# Mutating a minibinder against a DUF7352 domain

How do you grip a protein surface where greasy side chains, charged groups and bare backbone lie side by side? Burying hydrocarbon is favorable, but a polar group stripped of water needs a new partner. This site on a DUF7352 domain-containing protein from Bacteroidota poses that problem for an 84-residue minibinder, which approaches it with two helices.

Target sequence: MKAIYKYQLPIQETHILELPEGYEIIRVEAIDGLFFLWAIVNTNENHPKTKCYLEFYKTGQPFKSEDLESLSFLGTCKLFIGQELCLYVFENFKPLWT

Starting binder: ELEFKFESAKRVLEWALRVIREILENPEGVELEPMKRVYRMAKIALPRFKRRASQLGIEVPELEREVEEAIRELEEVIERRERQ

The predicted pose of the binder on its target:
């Protein structure tokens, strides 16, 4: 059985989430100053979980790696902190390999 | 924005395919757990790529087929190693 689950993300530059294996991230968004991620997941409580590595970047921020081949763009989170701040959200698949 | 989501998803999938093929060339030189991590990575990357392609009305059947086949072959290798 699959469903869309909503996950609140901590306010930080990088994240490690434990998500059900085979998760499909479909949306990332900032709502009322909080970060959220939506994913289609298997709802079986015994379904194994795996780590999902996220990296947030603002305009002008250098990437941590020169090679971007393992980064999948998920979308943007827009915050208003006196002016609009746009954060670009990527999943990094390289940590799963190593 | 949607085009970049597609481009980055495609790039990740192509990278995943290369990694799987390297494992399949010498599976005995790879530990079981890294092999499973690559398998889990590919099972996430493929549907994301398909969704982005569909959203743009783009078809890339050769890449999809190659990845699906590689995933099946990797799964068989993992199952054999687990039966040892």
């Amino acid at each position: 059985m699959k469903a869309i689950y909503k996950y609140q993300l901590p306010i930080q530059e990088t994240h490690i989430l434990e998500l059900p294996e085979g998760y499909e991230i479909i949306r990332v968004e900032a709502i009322d100053g909080l970060f959220f991620l939506w994913a289609i997941v298997n709802t079986n409580e015994n379904h194994p979980k795996t780590k999902c590595y996220l990296e947030f970047y603002k305009t002008g921020q250098p990437f941590k790696s020169e090679d971007l081949e393992s980064l999948s763009f998920l979308g943007t989170c827009k915050l208003f902190i006196g002016q609009e701040l746009c954060l670009y959200v990527f999943e990094n698949f390289k940590p799963l390999w190593t | 924005e949607l085009e970049f989501k597609f481009e980055s998803a495609k790039r990740v999938l192509e990278w995943a395919l290369r990694v799987i093929r390297e494992i399949l060339e010498n599976p005995e030189g790879v530990e079981l757990e890294p092999m499973k991590r690559v398998y889990r990575m590919a099972k996430i990357a493929l549907p994301r790529f398909k969704r982005r392609a569909s959203q743009l009305g783009i078809e890339v059947p050769e890449l999809e087929r190659e990845v699906e086949e590689a995933i099946r072959e990797l799964e068989e290798v993992i199952e054999r190693r687990e039966r040892q």

All structures and mutational effects here are inferred by computation, and none is measured. Each mutant changes one binder residue and is compared with the baseline, the best design so far.

## P34K

The binder's Pro34, in helix 2, only grazes target Trp97. With P34K, the binder is predicted to bind more avidly than the baseline. Lysine packs against Trp97, probably because its long side chain reaches farther. This mutant becomes the baseline.

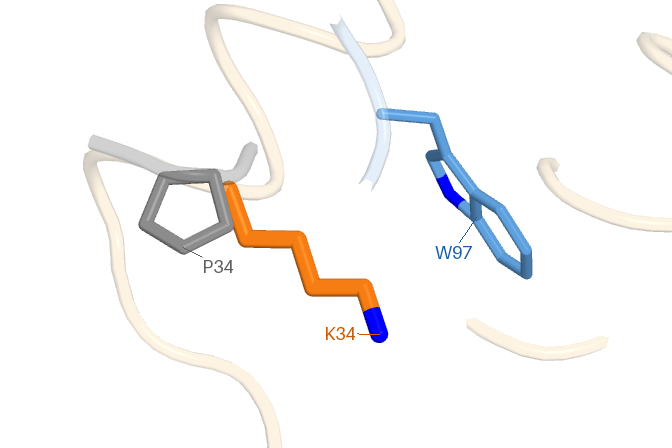
P34K near Trp97, with the old side chain gray, the new one orange and target residues blue. The close-ups each come from a single predicted structure, whose polar contacts are dashed; the text goes by what most predictions agree on, which may be fewer bonds.

## W15D

Trp15, in helix 1, hydrogen-bonds to target Glu69 and packs against Glu69, Ser70, Phe93, Lys94 and Trp97. Taken alone, W15D is expected to bind far less tightly. No reliable binding arrangement emerges. Aspartate presumably both forfeits the broad aromatic surface and repels Glu69.

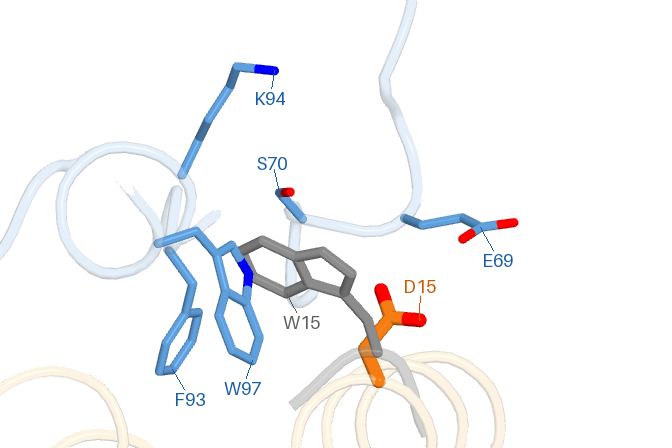
W15D with target Glu69, Ser70, Phe93, Lys94 and Trp97.

## S8T

Ser8, in helix 1, touches target Ser72 and hydrogen-bonds to the backbone of Phe73. Predicted binding goes up with S8T. Threonine keeps both contacts and also packs on Phe73, suggesting that its methyl adds burial without sacrificing the hydroxyl. S8T joins the baseline.

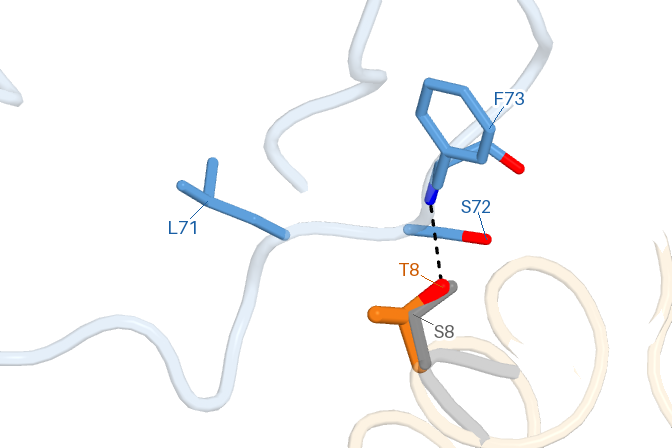
S8T with target Leu71, Ser72 and Phe73.

## R51N

Arg51, in helix 2, forms a salt bridge with target Glu24 and a hydrogen bond to the Ile25 backbone. The modelled fit of R51N is about equal to the baseline's. Asparagine makes no lasting contact, so arginine's bonds may be worth little against competing water. Arg51 stays.

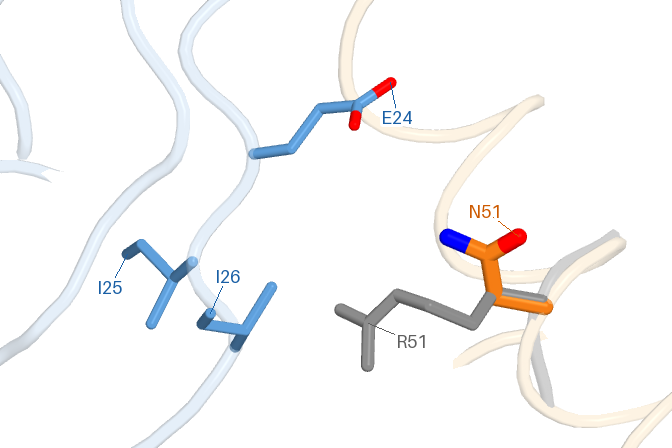
R51N with target Glu24, Ile25 and Ile26.

## A9E

Ala9, in helix 1, just brushes target Ser72. The computed outcome of A9E is a large loss. Glutamate makes equally little contact, so the contacts offer no explanation. Its size or charge may disturb the binder's own packing.

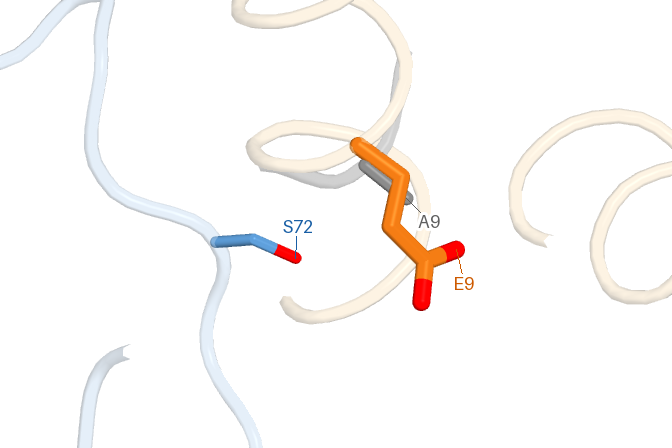
A9E near target Ser72.

## R48F

Arg48, in helix 2, hydrogen-bonds to target Ser72, pairs with Glu91 and packs on Phe93. The R48F binder is predicted to bind much less avidly. Phenylalanine trades all of this for packing on Leu74, probably leaving the target's polar groups poorly partnered.

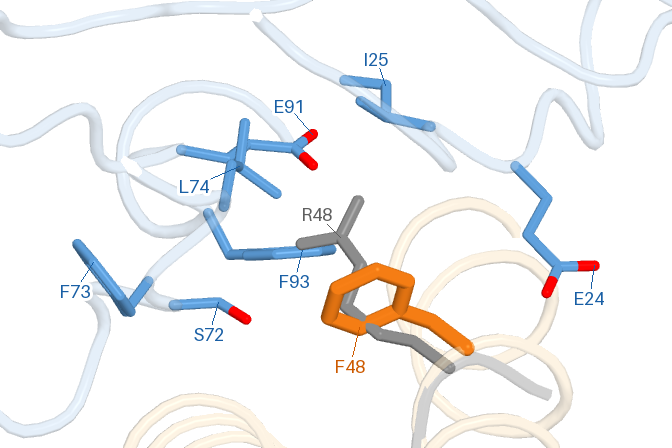
R48F with target residues including Ser72, Leu74, Glu91 and Phe93.

## E1Q

Glu1, at the binder's N-terminus, rests on target Phe73. On its own, E1Q is expected to bind about as tightly as the baseline. Glutamine keeps the contact, suggesting that charge matters little here, although binder Arg51 loses its salt bridge to Glu24. Glu1 is retained.

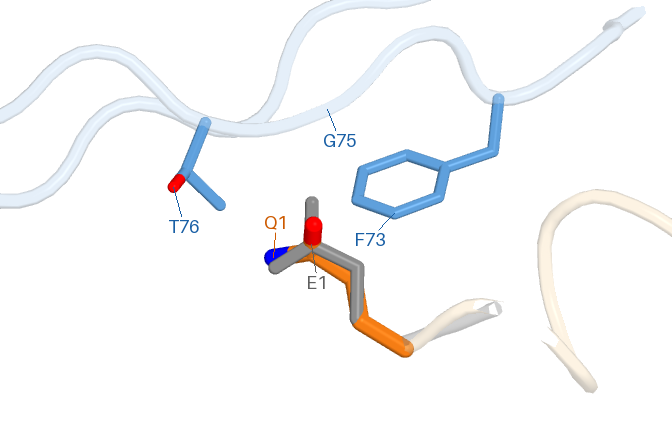
E1Q with target Phe73, Gly75 and Thr76.

## I44K

Ile44, in helix 2, packs on target Gly22, Tyr23 and Phe93. Predicted binding goes down with I44K. Lysine still touches both rings, hydrogen-bonds to Tyr23 and the backbone of target Lys51, and pairs with Glu91. However, binder Val19, Ile23 and Lys34 lose contact with Trp97. The new bonds may not repay the cost of burying a charge and shifting the binder.

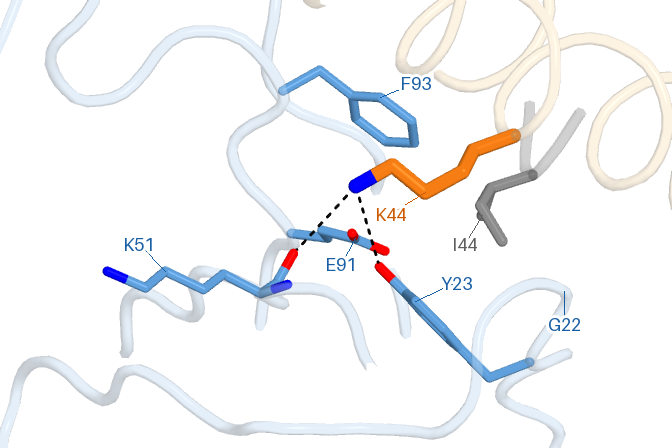
I44K with target Gly22, Tyr23, Lys51, Glu91 and Phe93.

## K5M

Lys5, in helix 1, lies against target Phe73. K5M should, by prediction, fit about as well as the baseline. Methionine touches the same ring, while binder Ile23 slips off Trp97. Either long side chain seems adequate, and Lys5 stays.

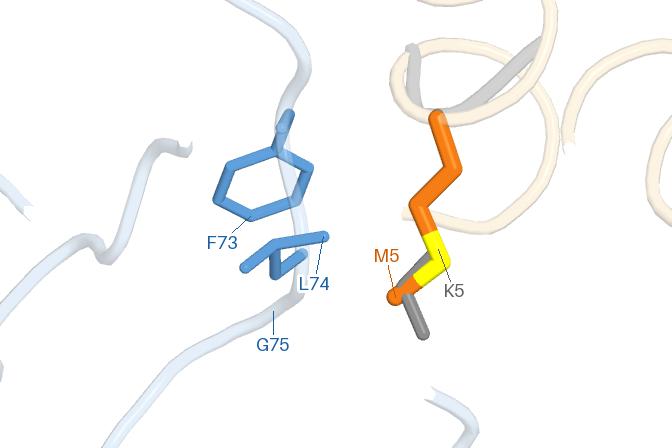
K5M with target Phe73, Leu74 and Gly75.

## F4H

Phe4, in helix 1, packs on target Phe73 and Phe90. The computed result of F4H is a loss. Histidine touches only Phe73, and its polar ring is probably ill-suited to this greasy patch.

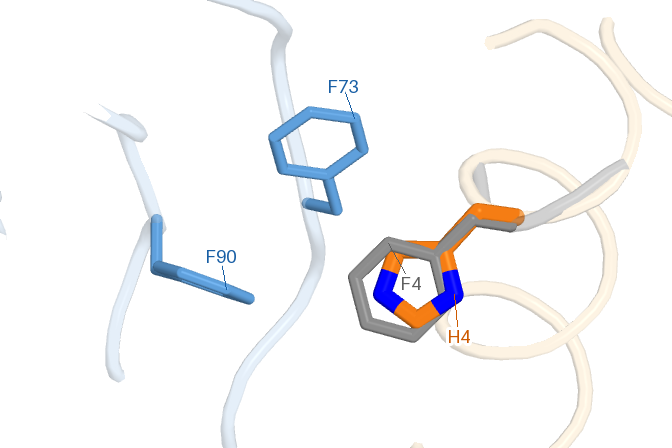
F4H with target Phe73 and Phe90.

## R48Y

Binder Arg48 still engages target Ser72, Glu91 and Phe93. With R48Y, the binder is expected to bind less avidly. Tyrosine packs on Leu74 and hydrogen-bonds to the Phe73 backbone, while binder Arg52 gains a salt bridge to Glu24. That hydrogen bond may explain why tyrosine costs less than phenylalanine, but neither ring replaces arginine's charge.

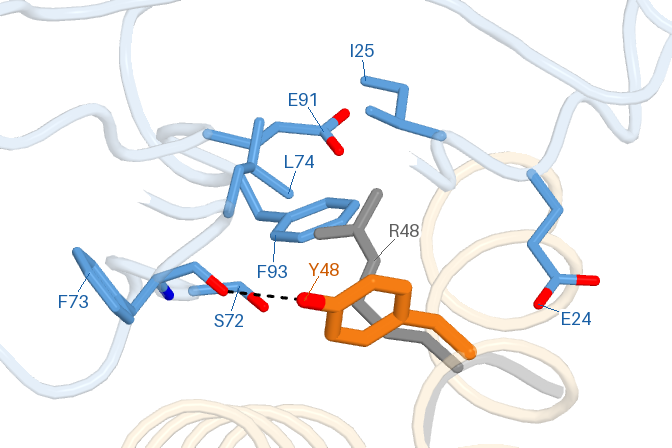
R48Y with target residues including Ser72, Phe73, Leu74 and Glu91.

## M41V

Met41, in helix 2, packs on target Phe93 and Leu96. By itself, M41V is predicted to bind far less tightly. Valine touches both and adds Trp97, but binder Ile23 and Lys34 lose that ring. A short, branched side chain probably fills this space less well than flexible methionine.

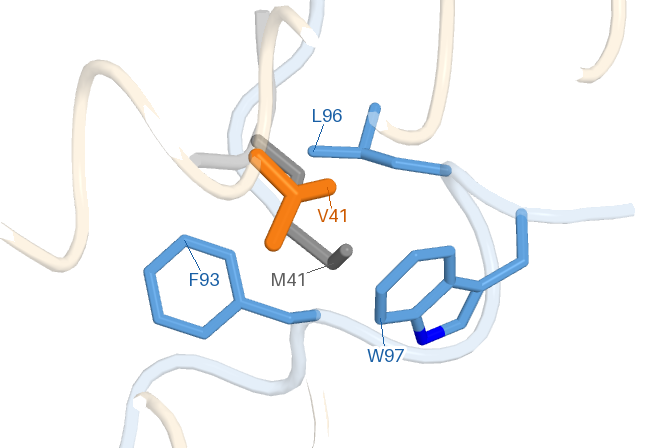
M41V with target Phe93, Leu96 and Trp97.

## A45V

Ala45, in helix 2, scarcely reaches target Phe93. Modelled binding rises with A45V. Valine packs on the ring, plausibly filling a gap. Binder Glu22 also gains contact with Trp97, and Lys34 hydrogen-bonds to that residue's backbone. A45V enters the baseline.

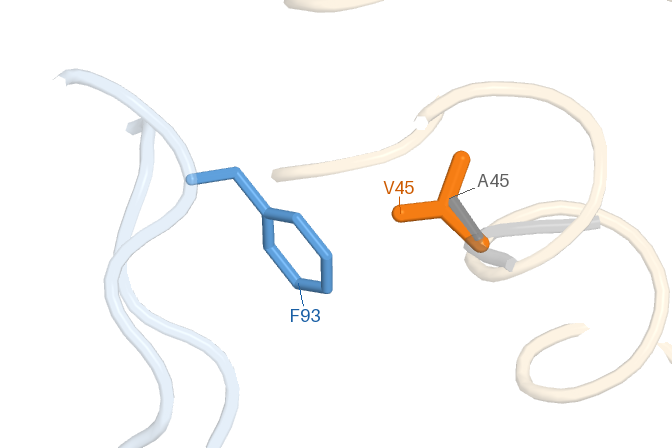
A45V beside target Phe93.

## T8I

Binder Thr8 packs on target Ser72 and Phe73 and hydrogen-bonds to the Phe73 backbone. The predicted fit of T8I is far worse than the baseline's. Isoleucine keeps the packing but loses the hydrogen bond, and binder Phe4 leaves Phe90. The hydroxyl shared by serine and threonine appears important, though added bulk may also hurt.

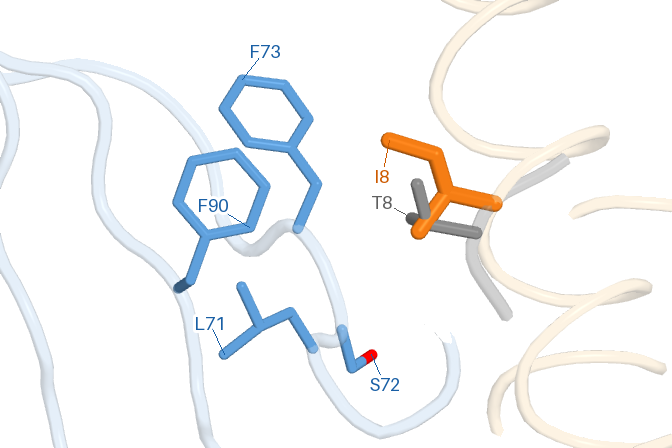
T8I with target Leu71, Ser72, Phe73 and Phe90.

## V19Y

Val19, in helix 1, packs on target Trp97. The computed outcome of V19Y is a large loss. Tyrosine still touches Trp97, but binder Glu22 and Ile23 lose their packing there and Lys34 its hydrogen bond. The bulky ring probably crowds them out, and a new bond from binder Arg11 to the target's Leu68 backbone does not compensate.

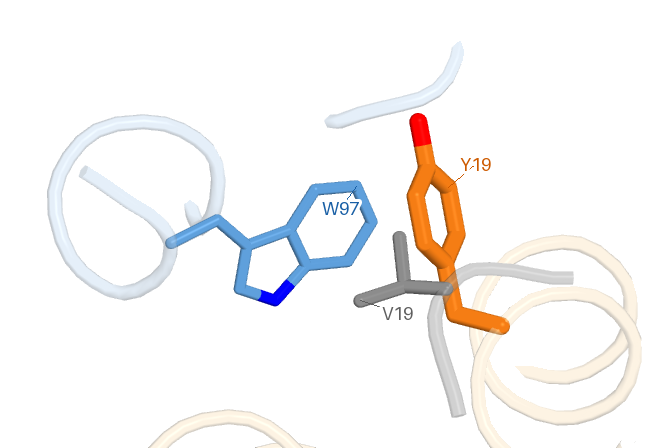
V19Y beside target Trp97.

## W15S

Binder Trp15 still spans target Glu69, Ser70, Phe93, Lys94 and Trp97. The W15S binder is predicted to bind less avidly. Serine keeps a hydrogen bond to Glu69 but packs only on Trp97, and neighboring contacts rearrange. As with aspartate, lost surface is the likely cost, perhaps softened here by the absence of negative charge.

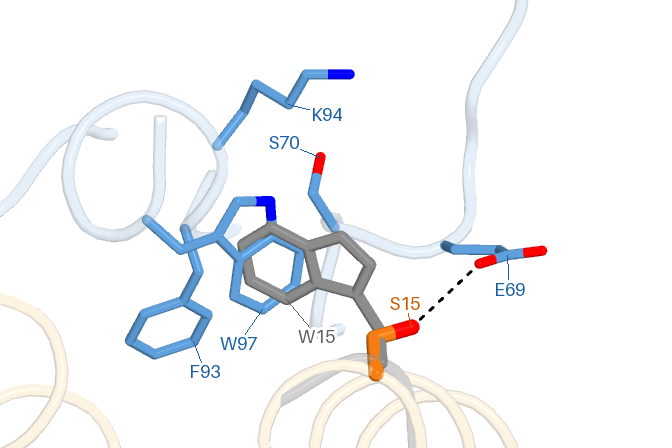
W15S with target Glu69, Ser70, Phe93, Lys94 and Trp97.

## V38I

Val38, in helix 2, packs on target Trp97. Taken alone, V38I is expected to bind about as tightly as the baseline. Isoleucine keeps the contact, while binder Arg37 stops packing on Leu96. The extra carbon seems tolerated without benefit, so Val38 remains.

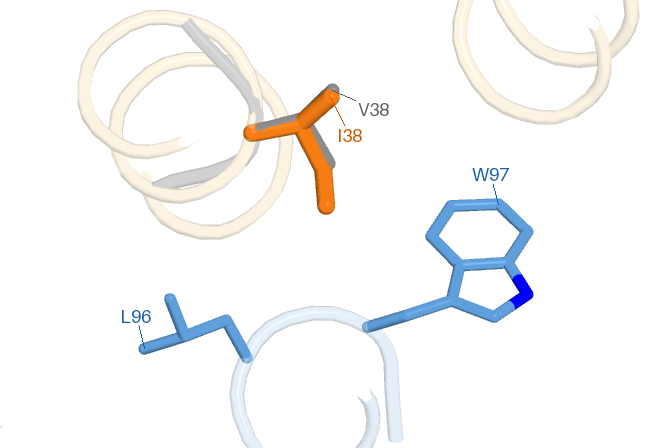
V38I with target Leu96 and Trp97.

## F4V

Binder Phe4 still lies against target Phe73 and Phe90. Predicted binding is roughly flat with F4V. Valine touches only Phe73, and binder Arg11 gains a hydrogen bond to the Leu68 backbone. Since histidine also gives up Phe90, its penalty more likely reflects polarity than that missing contact. Phe4 stays.

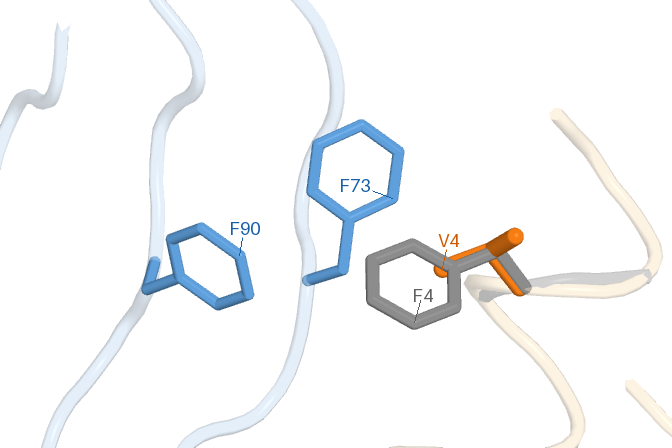
F4V with target Phe73 and Phe90.

## What this target wants from a binder

The best design combines P34K, S8T and A45V. Its interface is modelled with confidence, and it is predicted to bind far better than the starting design.

Final binder: ELEFKFETAKRVLEWALRVIREILENPEGVELEKMKRVYRMAKIVLPRFKRRASQLGIEVPELEREVEEAIRELEEVIERRERQ

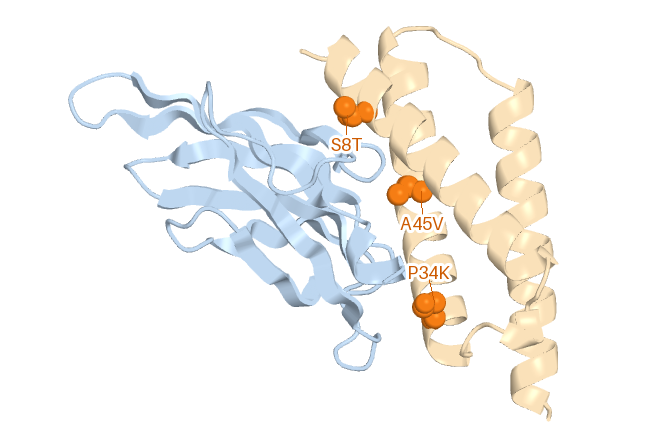
The final complex, with the target pale blue, the binder pale orange and side chains that differ from the start as orange spheres.

The predictions favor close hydrophobic packing around target Phe93, Leu96 and Trp97. On the binder, that means broad Trp15, flexible Met41, nonpolar Ile44 and compact Val19, with Val45 and Lys34 reaching rings that shorter residues only graze.

They also favor specific polar partners: a small hydroxyl-bearing residue at binder position 8, preferably threonine, for the target's Phe73 backbone, and Arg48 for target Ser72 and Glu91. Binder positions 1, 5, 38 and 51 tolerate the substitutions tried, and position 4 seems to need only a nonpolar side chain.

Avoid, according to these predictions, glutamate at 9, lysine at 44, histidine at 4, aromatic rings at 19 or 48, smaller residues at 15 or 41, and loss of the hydroxyl at 8. Judge each mutation across the whole interface, since a new local contact can come at the expense of others.